# Side-chain requirements for a nanobody against a UspA domain

An exposed, largely nonpolar surface poses a problem of fit: a binder must shield its hydrophobic side chains from water without stranding the polar groups among them. The site considered here, on a UspA domain-containing protein from Pasteurellales, mixes phenylalanines and valines with serines, acidic residues and open loop backbone. All structures and binding outcomes described below are computed rather than measured.

Target sequence: MFKKILITADLGHLEDAEKAVKTALEMTQNNPDTVYRVMSVVPPFGSSFVSSFLPKNFDQDVLSEANKALHAFTKKHFPEGAKVQHILAHGPVYEEIIRIAKEKNIDLIIMMAVRDNKEGLSSNTVKVARYSDKPVLILR

Starting nanobody (VHH) sequence: QLQLVESGGGLVQAGGSLRLSCTASGSGYDMGWFRQGPGKEREFVAVILIPIGLRYYVDSVKGRFTISRDNAKNTLYLQMNSLKSEDTAVYYCAAFSNDPGGPDYWGKGTRVTVSS

Computed backbone of the complex, before any changes:
Amino acid sequence: MFKKILITADLGHLEDAEKAVKTALEMTQNNPDTVYRVMSVVPPFGSSFVSSFLPKNFDQDVLSEANKALHAFTKKHFPEGAKVQHILAHGPVYEEIIRIAKEKNIDLIIMMAVRDNKEGLSSNTVKVARYSDKPVLILR
Amino acid sequence: QLQLVESGGGLVQAGGSLRLSCTASGSGYDMGWFRQGPGKEREFVAVILIPIGLRYYVDSVKGRFTISRDNAKNTLYLQMNSLKSEDTAVYYCAAFSNDPGGPDYWGKGTRVTVSS
């Protein structure tokens, strides 16, 4: 039974994850105990040389903006009363997804395969499917 | 070798607007704008992070500048509104690898002069 759902949401295209949210809600309908963890990852930025030009609070500010966007997304797309938790990680995208799925003992990872038709499956989607020890549902 | 070509610089009165463009010869990079004022060190202005598309600005330009990108044209834009004399600088387009230790690329710059 899927009671601990991890939904990954690409911060650059958060609204594309709406389908993943709808699917998760349909799969688990009428189960008030289901916990939906919605996760976004901020990848590392640039080289060490580029970092020397960035403001000292850059990483903190980027994470703060990402967190606001993630909360706005879940407020819009989940019904009131749903058990929603927000996870924002900073690091290599597929590695952080796999780490969180293990730490939170996730039952199912739901990911969108691509944002558009230009590239097929994203590299991170392929790597999560390859290396996860949790079930992975990839939506198109 | 990625090539970056900036355009759109010029002379403008304080309070005016300019739109900078930067065309890249390839895709798949984080991109941003930096600037170097007369007698000053190069400083960060704005960036768009890929894959997340998050836009981040230095505090001094927040609310006045807007960074955007047209992926079909591999073109980065900086819309600069409410320009001030302290915005006078050479503006550089830059593209960054998401890989640790990967190469960074810089354009030759486009000059913006804001007169009072």

Residues are numbered sequentially along each chain, not by an antibody convention. Each variant is built on, and compared with, the best design so far.

## The target's loops and the Val50 region

Following P51E/D104H, the binder is predicted to bind about as strongly as the starting design. Binder Pro51 only grazes the target, whereas Glu51 rests on target Pro43. His104 gives up the aspartate's hydrogen bond to target Ser47 but keeps Val50 and adds Phe49, while binder Asp30, Val47 and Phe96 leave target Phe45. These gains and losses may cancel, and the starting design is retained.

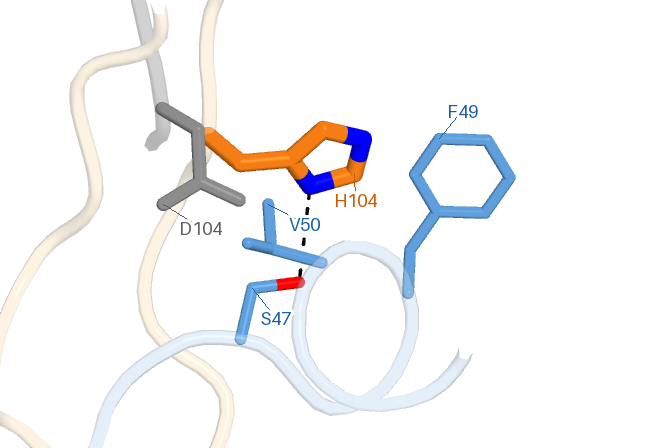
D104H beside target Ser47, Phe49 and Val50, with the old side chain in gray, the new one in orange and target residues in blue. These views use one predicted model apiece and draw its polar contacts as dashes; only those that persist from model to model count as bonds in the text.

In our computational screen, S97Q is predicted to weaken binding. Binder Ser97 makes only marginal contact with target Gly46. The longer glutamine may be hard to accommodate, but no reliable pose is available to test that idea, and the mutation is dropped.

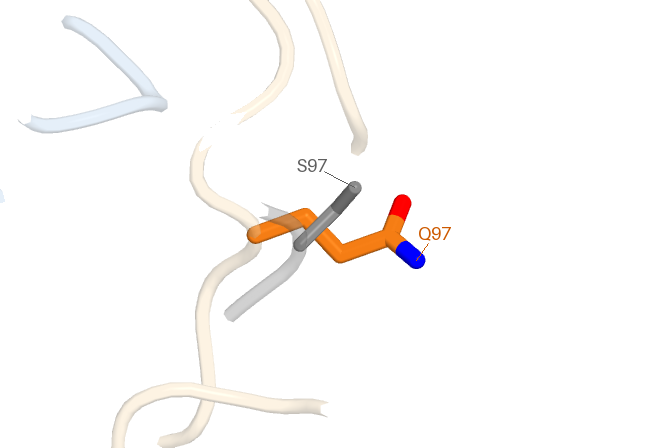
S97Q, with no target residue near enough to be drawn.

The modelled interface after D30V/P51E is plausibly as stable as before. Binder Asp30 lies against target Phe45, whereas Val30 has no steady partner. The pose shifts, Glu51 now meets target Gly12, and binder Val47 loses Phe45. The contact made by Asp30 thus appears dispensable, although neither mutation is kept.

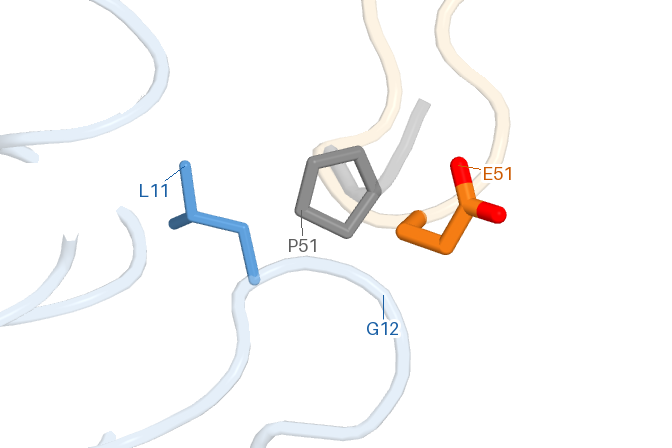
P51E near target Leu11 and Gly12, with the old binder superposed on the new pose.

The L54R/D104Y variant loses predicted affinity. It places a charge where binder Leu54 lies against target Val62 and Glu65, and a bulky ring where binder Asp104 bonds to target Ser47 and touches Val50. Either could be disruptive, but the variant cannot be placed with confidence and the two effects cannot be separated. The starting design stands.

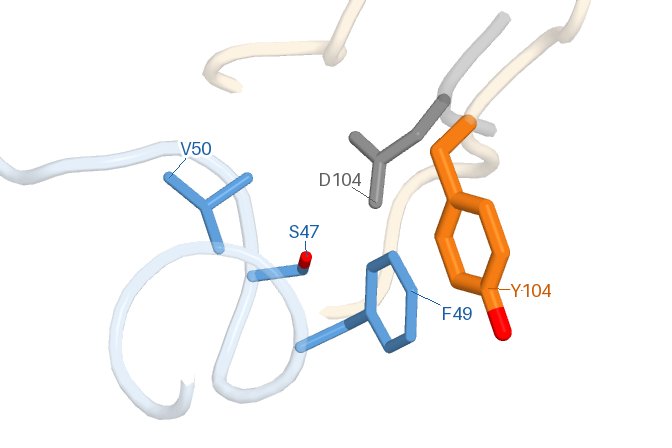
D104Y with target Ser47, Phe49 and Val50.

Following D30N/F96W, the binder is expected to bind more strongly. Trp96 retains the phenylalanine's contacts with target Phe45 and Val50 and also reaches Ser47, while Asn30 and binder Val47 release Phe45. Nearby, binder Gly101 gains a backbone hydrogen bond with target Gly46, and binder Asp104 meets target Phe49. The larger indole may cover this surface better, though removing the charge at position 30 could also contribute. This variant becomes the best design so far.

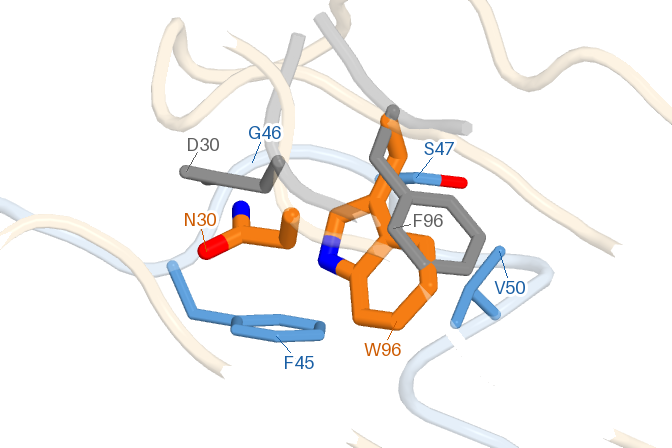
F96W and D30N with target Phe45, Gly46, Ser47 and Val50.

## The Phe58 helix and its neighbouring loops

Our screen predicts that G53N/Y56M strengthens binding. In the preceding design, binder Tyr56 contacts target Phe58 and Asp61 and hydrogen-bonds to the latter. Met56 forfeits that bond but extends along the helix to Val62 and Glu65 as well, suggesting that a flexible nonpolar chain follows this surface better than a rigid ring.

Asn53 merely brushes target Gly12, where glycine had no steady contact, but its contribution is not isolated. Elsewhere, binder Phe44 gains target Phe58, and binder Ile52 and Asn98 gain target Phe45, while Asn98 leaves target Pro43 and the Gly101 bond disappears. Both mutations are carried forward.

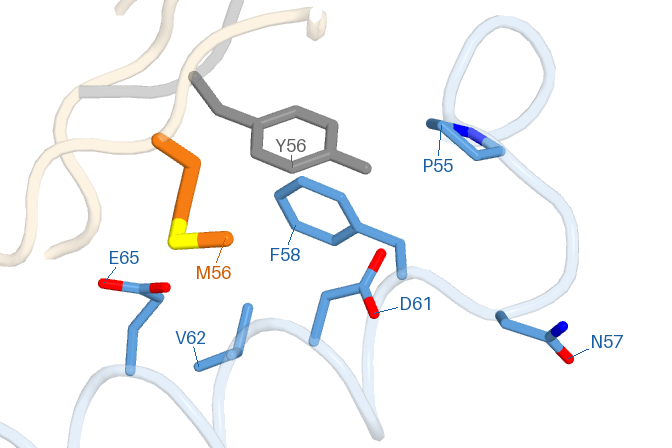
Y56M with target Pro55, Asn57, Phe58, Asp61, Val62 and Glu65.

The computed interface after I52R/N98S is plausibly far less stable. Binder Ile52 had nestled among target Leu11, Val42 and Phe45, with a backbone hydrogen bond to Gly12. Binder Asn98 had touched Phe45 and made a similar bond to Gly46. No dependable pose emerges for the variant. Forcing a long, charged arginine into nonpolar surroundings is a likely cost, although the serine may share responsibility. Neither is retained.

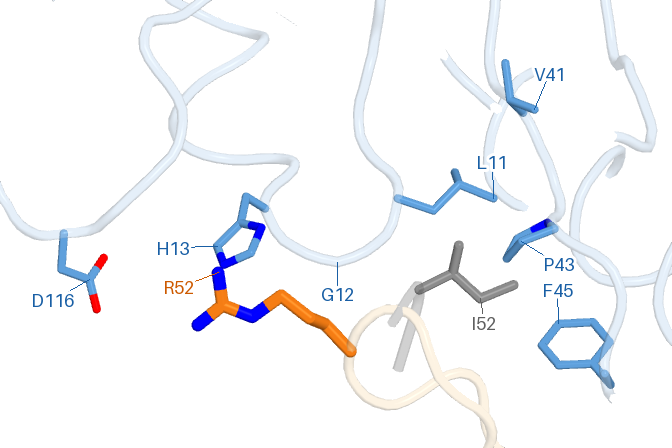
I52R, with the variant laid onto the earlier design's pose, among target Leu11, Gly12, His13, Val41, Pro43, Phe45 and Asp116.

The L49V/D99E variant suffers a large loss of predicted affinity. Binder Leu49 bridges target Phe45, Phe58 and Val62, and the shorter valine no longer reaches Val62. Binder Ile52 also loses target Phe45, and binder Leu54 loses target Glu65. Position 99 only skims the target loop around Gly46 with either acid, so a loosened hydrophobic cluster is the likelier explanation, though an unproven one. The pair is discarded.

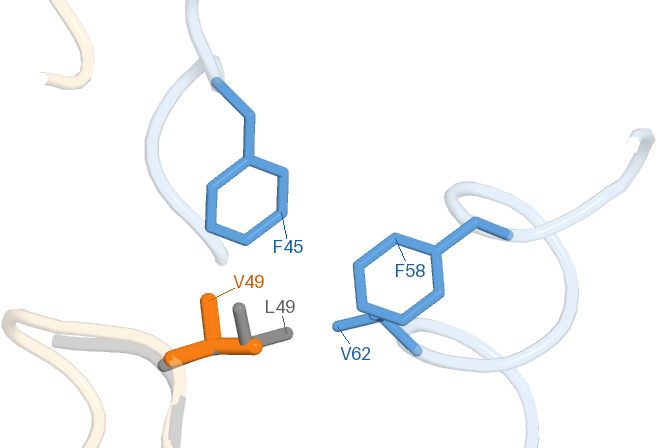
L49V with target Phe45, Phe58 and Val62.

Following L54Y/D104Q, the binder is predicted to bind more weakly. Tyr54 keeps the leucine's contacts and adds packing and a hydrogen bond with target Asp61. Binder Ile52 gains contacts on the same helix, whereas binder Phe44 and Val47 lose target Phe58, and binder Phe34 loses target Leu54.

In the best design so far, Asp104 touches target Ser48, Phe49 and Val50 and hydrogen-bonds to the backbone of the last two. Gln104 retains only packing against Phe49. A carboxylate suits the free backbone NH groups at the start of a helix, so its removal may outweigh the gains. The variant is set aside.

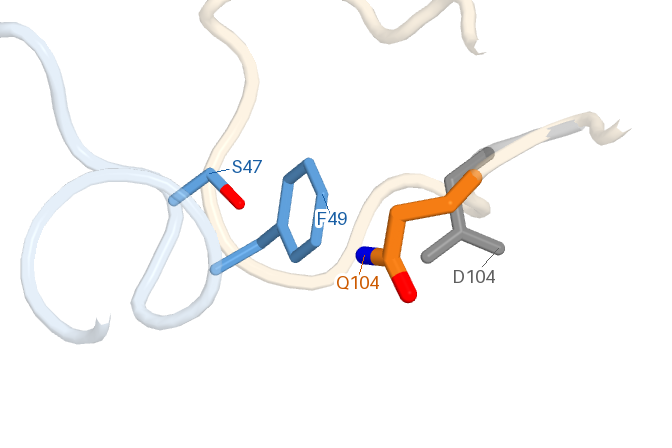
D104Q near target Ser47 and Phe49, with the old binder superposed on the new pose.

Computationally, N98H/D104I is predicted to weaken binding. His98 spreads over target Pro43, Pro44 and Phe45 but lacks the backbone bond to Gly46. Ile104 touches target Phe49, Val50 and Phe53 but cannot reproduce the aspartate's hydrogen bonds, and binder Trp106 loses Val50. New nonpolar contact seems a poor exchange for bonds to the target backbone here, and neither mutation is adopted.

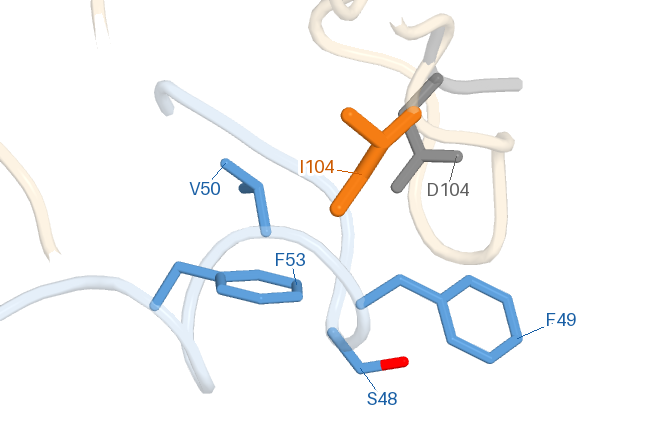
D104I with target Ser48, Phe49, Val50 and Phe53.

## The periphery, the Phe45 loop and the helix face

The modelled interface after Y29D is plausibly more stable. Neither tyrosine nor aspartate at binder position 29 makes steady contact with the target, and the only accompanying change is that binder Pro51 leaves target Pro43. The contacts therefore do not explain the gain. This variant becomes the best design so far.

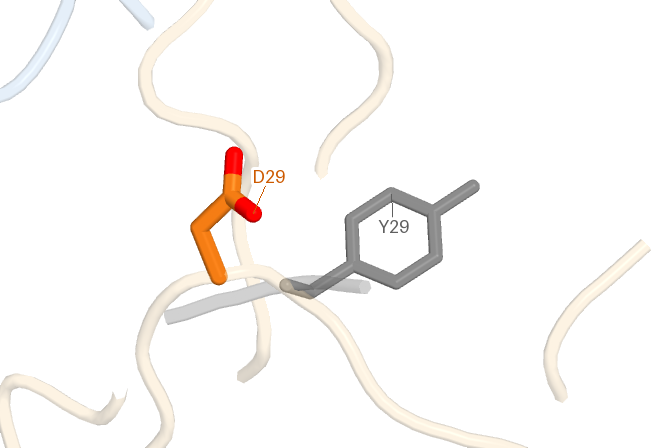
Y29D, with no target residue close enough to be shown.

The M56W variant is computed to lose affinity. Trp56 keeps the methionine's contacts with target Phe58, Asp61 and Glu65 but misses Val62. Binder Phe44 also loses Phe58, although binder Asp104 gains target Phe49. As a single mutation, this supports the inference that conforming to the helix matters more than side-chain area. Met56 stays.

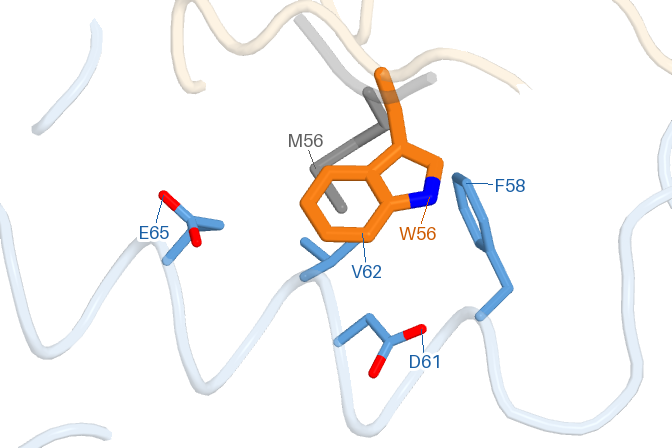
M56W against target Phe58, Asp61, Val62 and Glu65.

Following N30R/N98L, the binder is expected to bind far more weakly. Arg30 hydrogen-bonds to the backbone of target Pro43 and Pro44 and lies on Phe45, which Asn30 scarcely touched. Leu98, however, trades target Pro44, Phe45 and the Gly46 backbone bond for Pro43 alone. Binder Leu49 also loses target Phe58, while binder Trp96 gains Phe45 and Asp104 bonds to target Ser48. The new interactions apparently cannot replace those lost, and the pair is rejected.

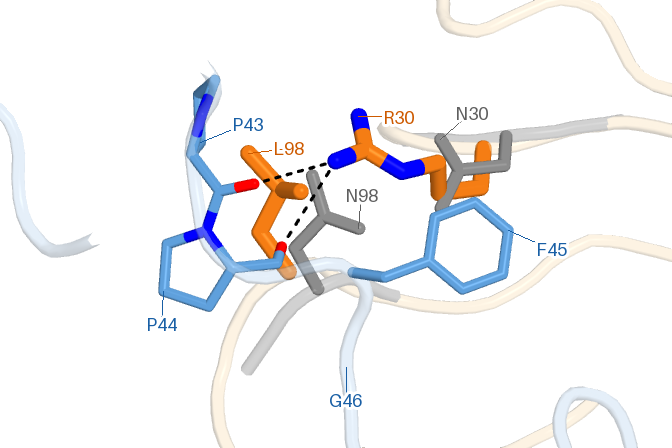
N98L and N30R with target Pro43, Pro44, Phe45 and Gly46.

In our screen, N98G is predicted to leave binding essentially unchanged. Gly98 loses the packing against target Pro44 and Phe45 but preserves the backbone bond with Gly46, and binder Trp96 gains a hydrogen bond to the Phe45 backbone. Taken with the histidine and leucine variants, this suggests that backbone placement matters more here than side-chain contact. The best design so far keeps Asn98.

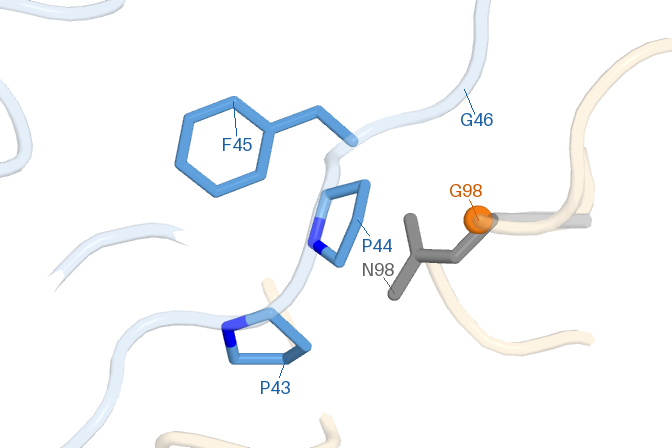
N98G beside target Pro43, Pro44, Phe45 and Gly46.

The computed interface after N30D/N53F is plausibly much less stable. Both before and after, binder position 30 only grazes target Phe45, and position 53 only grazes the loop at target Gly12. Binder Ala94 loses target Val50 and Asn98 loses Phe45, while binder Pro51 and Trp96 gain target Pro43 and Phe45, respectively. These exchanges do not account for so large a loss, which might reflect the restored charge or a poorly buried ring. Neither mutation is kept.

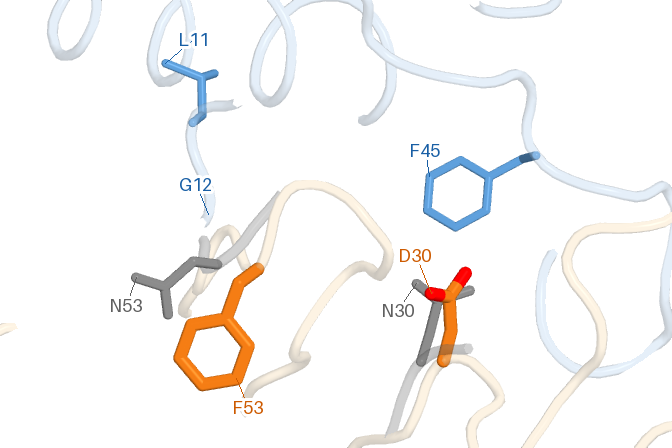
N53F and N30D with target Leu11, Gly12 and Phe45.

The L54F/M56H variant loses predicted affinity. Binder Phe54 adds target Val62 to the leucine's contact with Glu65, but His56 withdraws from both, retaining only Phe58 and Asp61. Binder Phe44 again loses Phe58, although Trp96 gains a bond to the target Phe45 backbone. The result is consistent with a preference for methionine at position 56, without isolating it, and the variant is not adopted.

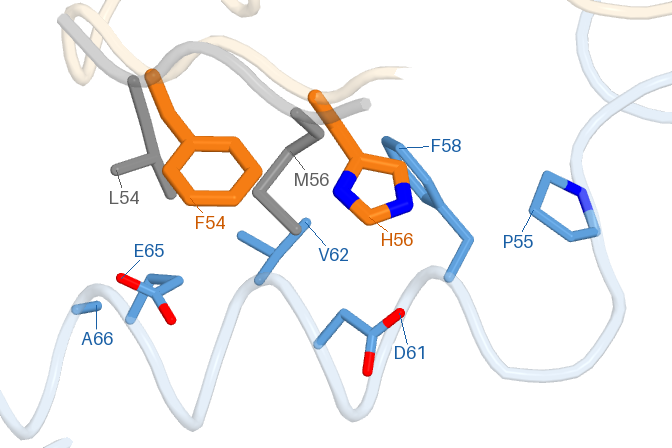
M56H and L54F with target Pro55, Phe58, Asp61, Val62, Glu65 and Ala66.

## The interface as a whole

The best design overall carries Y29D/D30N/G53N/Y56M/F96W. It is predicted to bind far better than the starting design, with moderate confidence in the modelled interface.

Final sequence: QLQLVESGGGLVQAGGSLRLSCTASGSGDNMGWFRQGPGKEREFVAVILIPINLRMYVDSVKGRFTISRDNAKNTLYLQMNSLKSEDTAVYYCAAWSNDPGGPDYWGKGTRVTVSS

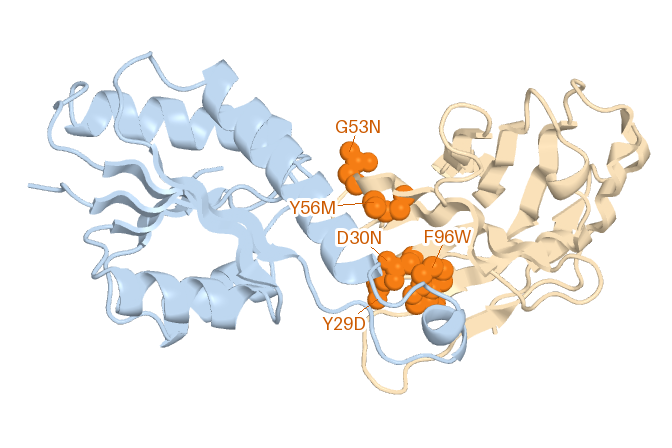
The final complex, with the target in pale blue, the binder in pale orange and side chains that differ from the start as orange spheres.

The predictions favor broad nonpolar coverage of this site. Binder Leu49 bridges target Phe45, Phe58 and Val62, binder Ile52 fits against target Leu11 and Val42, and a flexible Met56 follows the helix beside binder Leu54. Aromatic binder residues cover the adjoining surface, with Phe34, Trp96 and Trp106 around target Val50, and Phe44 over target Leu54, Pro55 and Phe58.

The favored polar contacts are to the target backbone: a short carboxylate at binder position 104 for target Phe49 and Val50, and main-chain bonds from binder positions 98 and 51 to target Gly46 and Gly12, respectively. At the binder's periphery, the predictions prefer Asp29, for reasons that remain unclear, and accommodate asparagine at positions 30 and 53.

On the binder, they disfavor glutamine at 97 and tryptophan at 56. With the caution due to paired mutations, they also argue against shortening Leu49, placing arginine at 52 or 54, introducing rings at 53 or 54, and trading the hydrogen bonds at 98 and 104 for additional packing.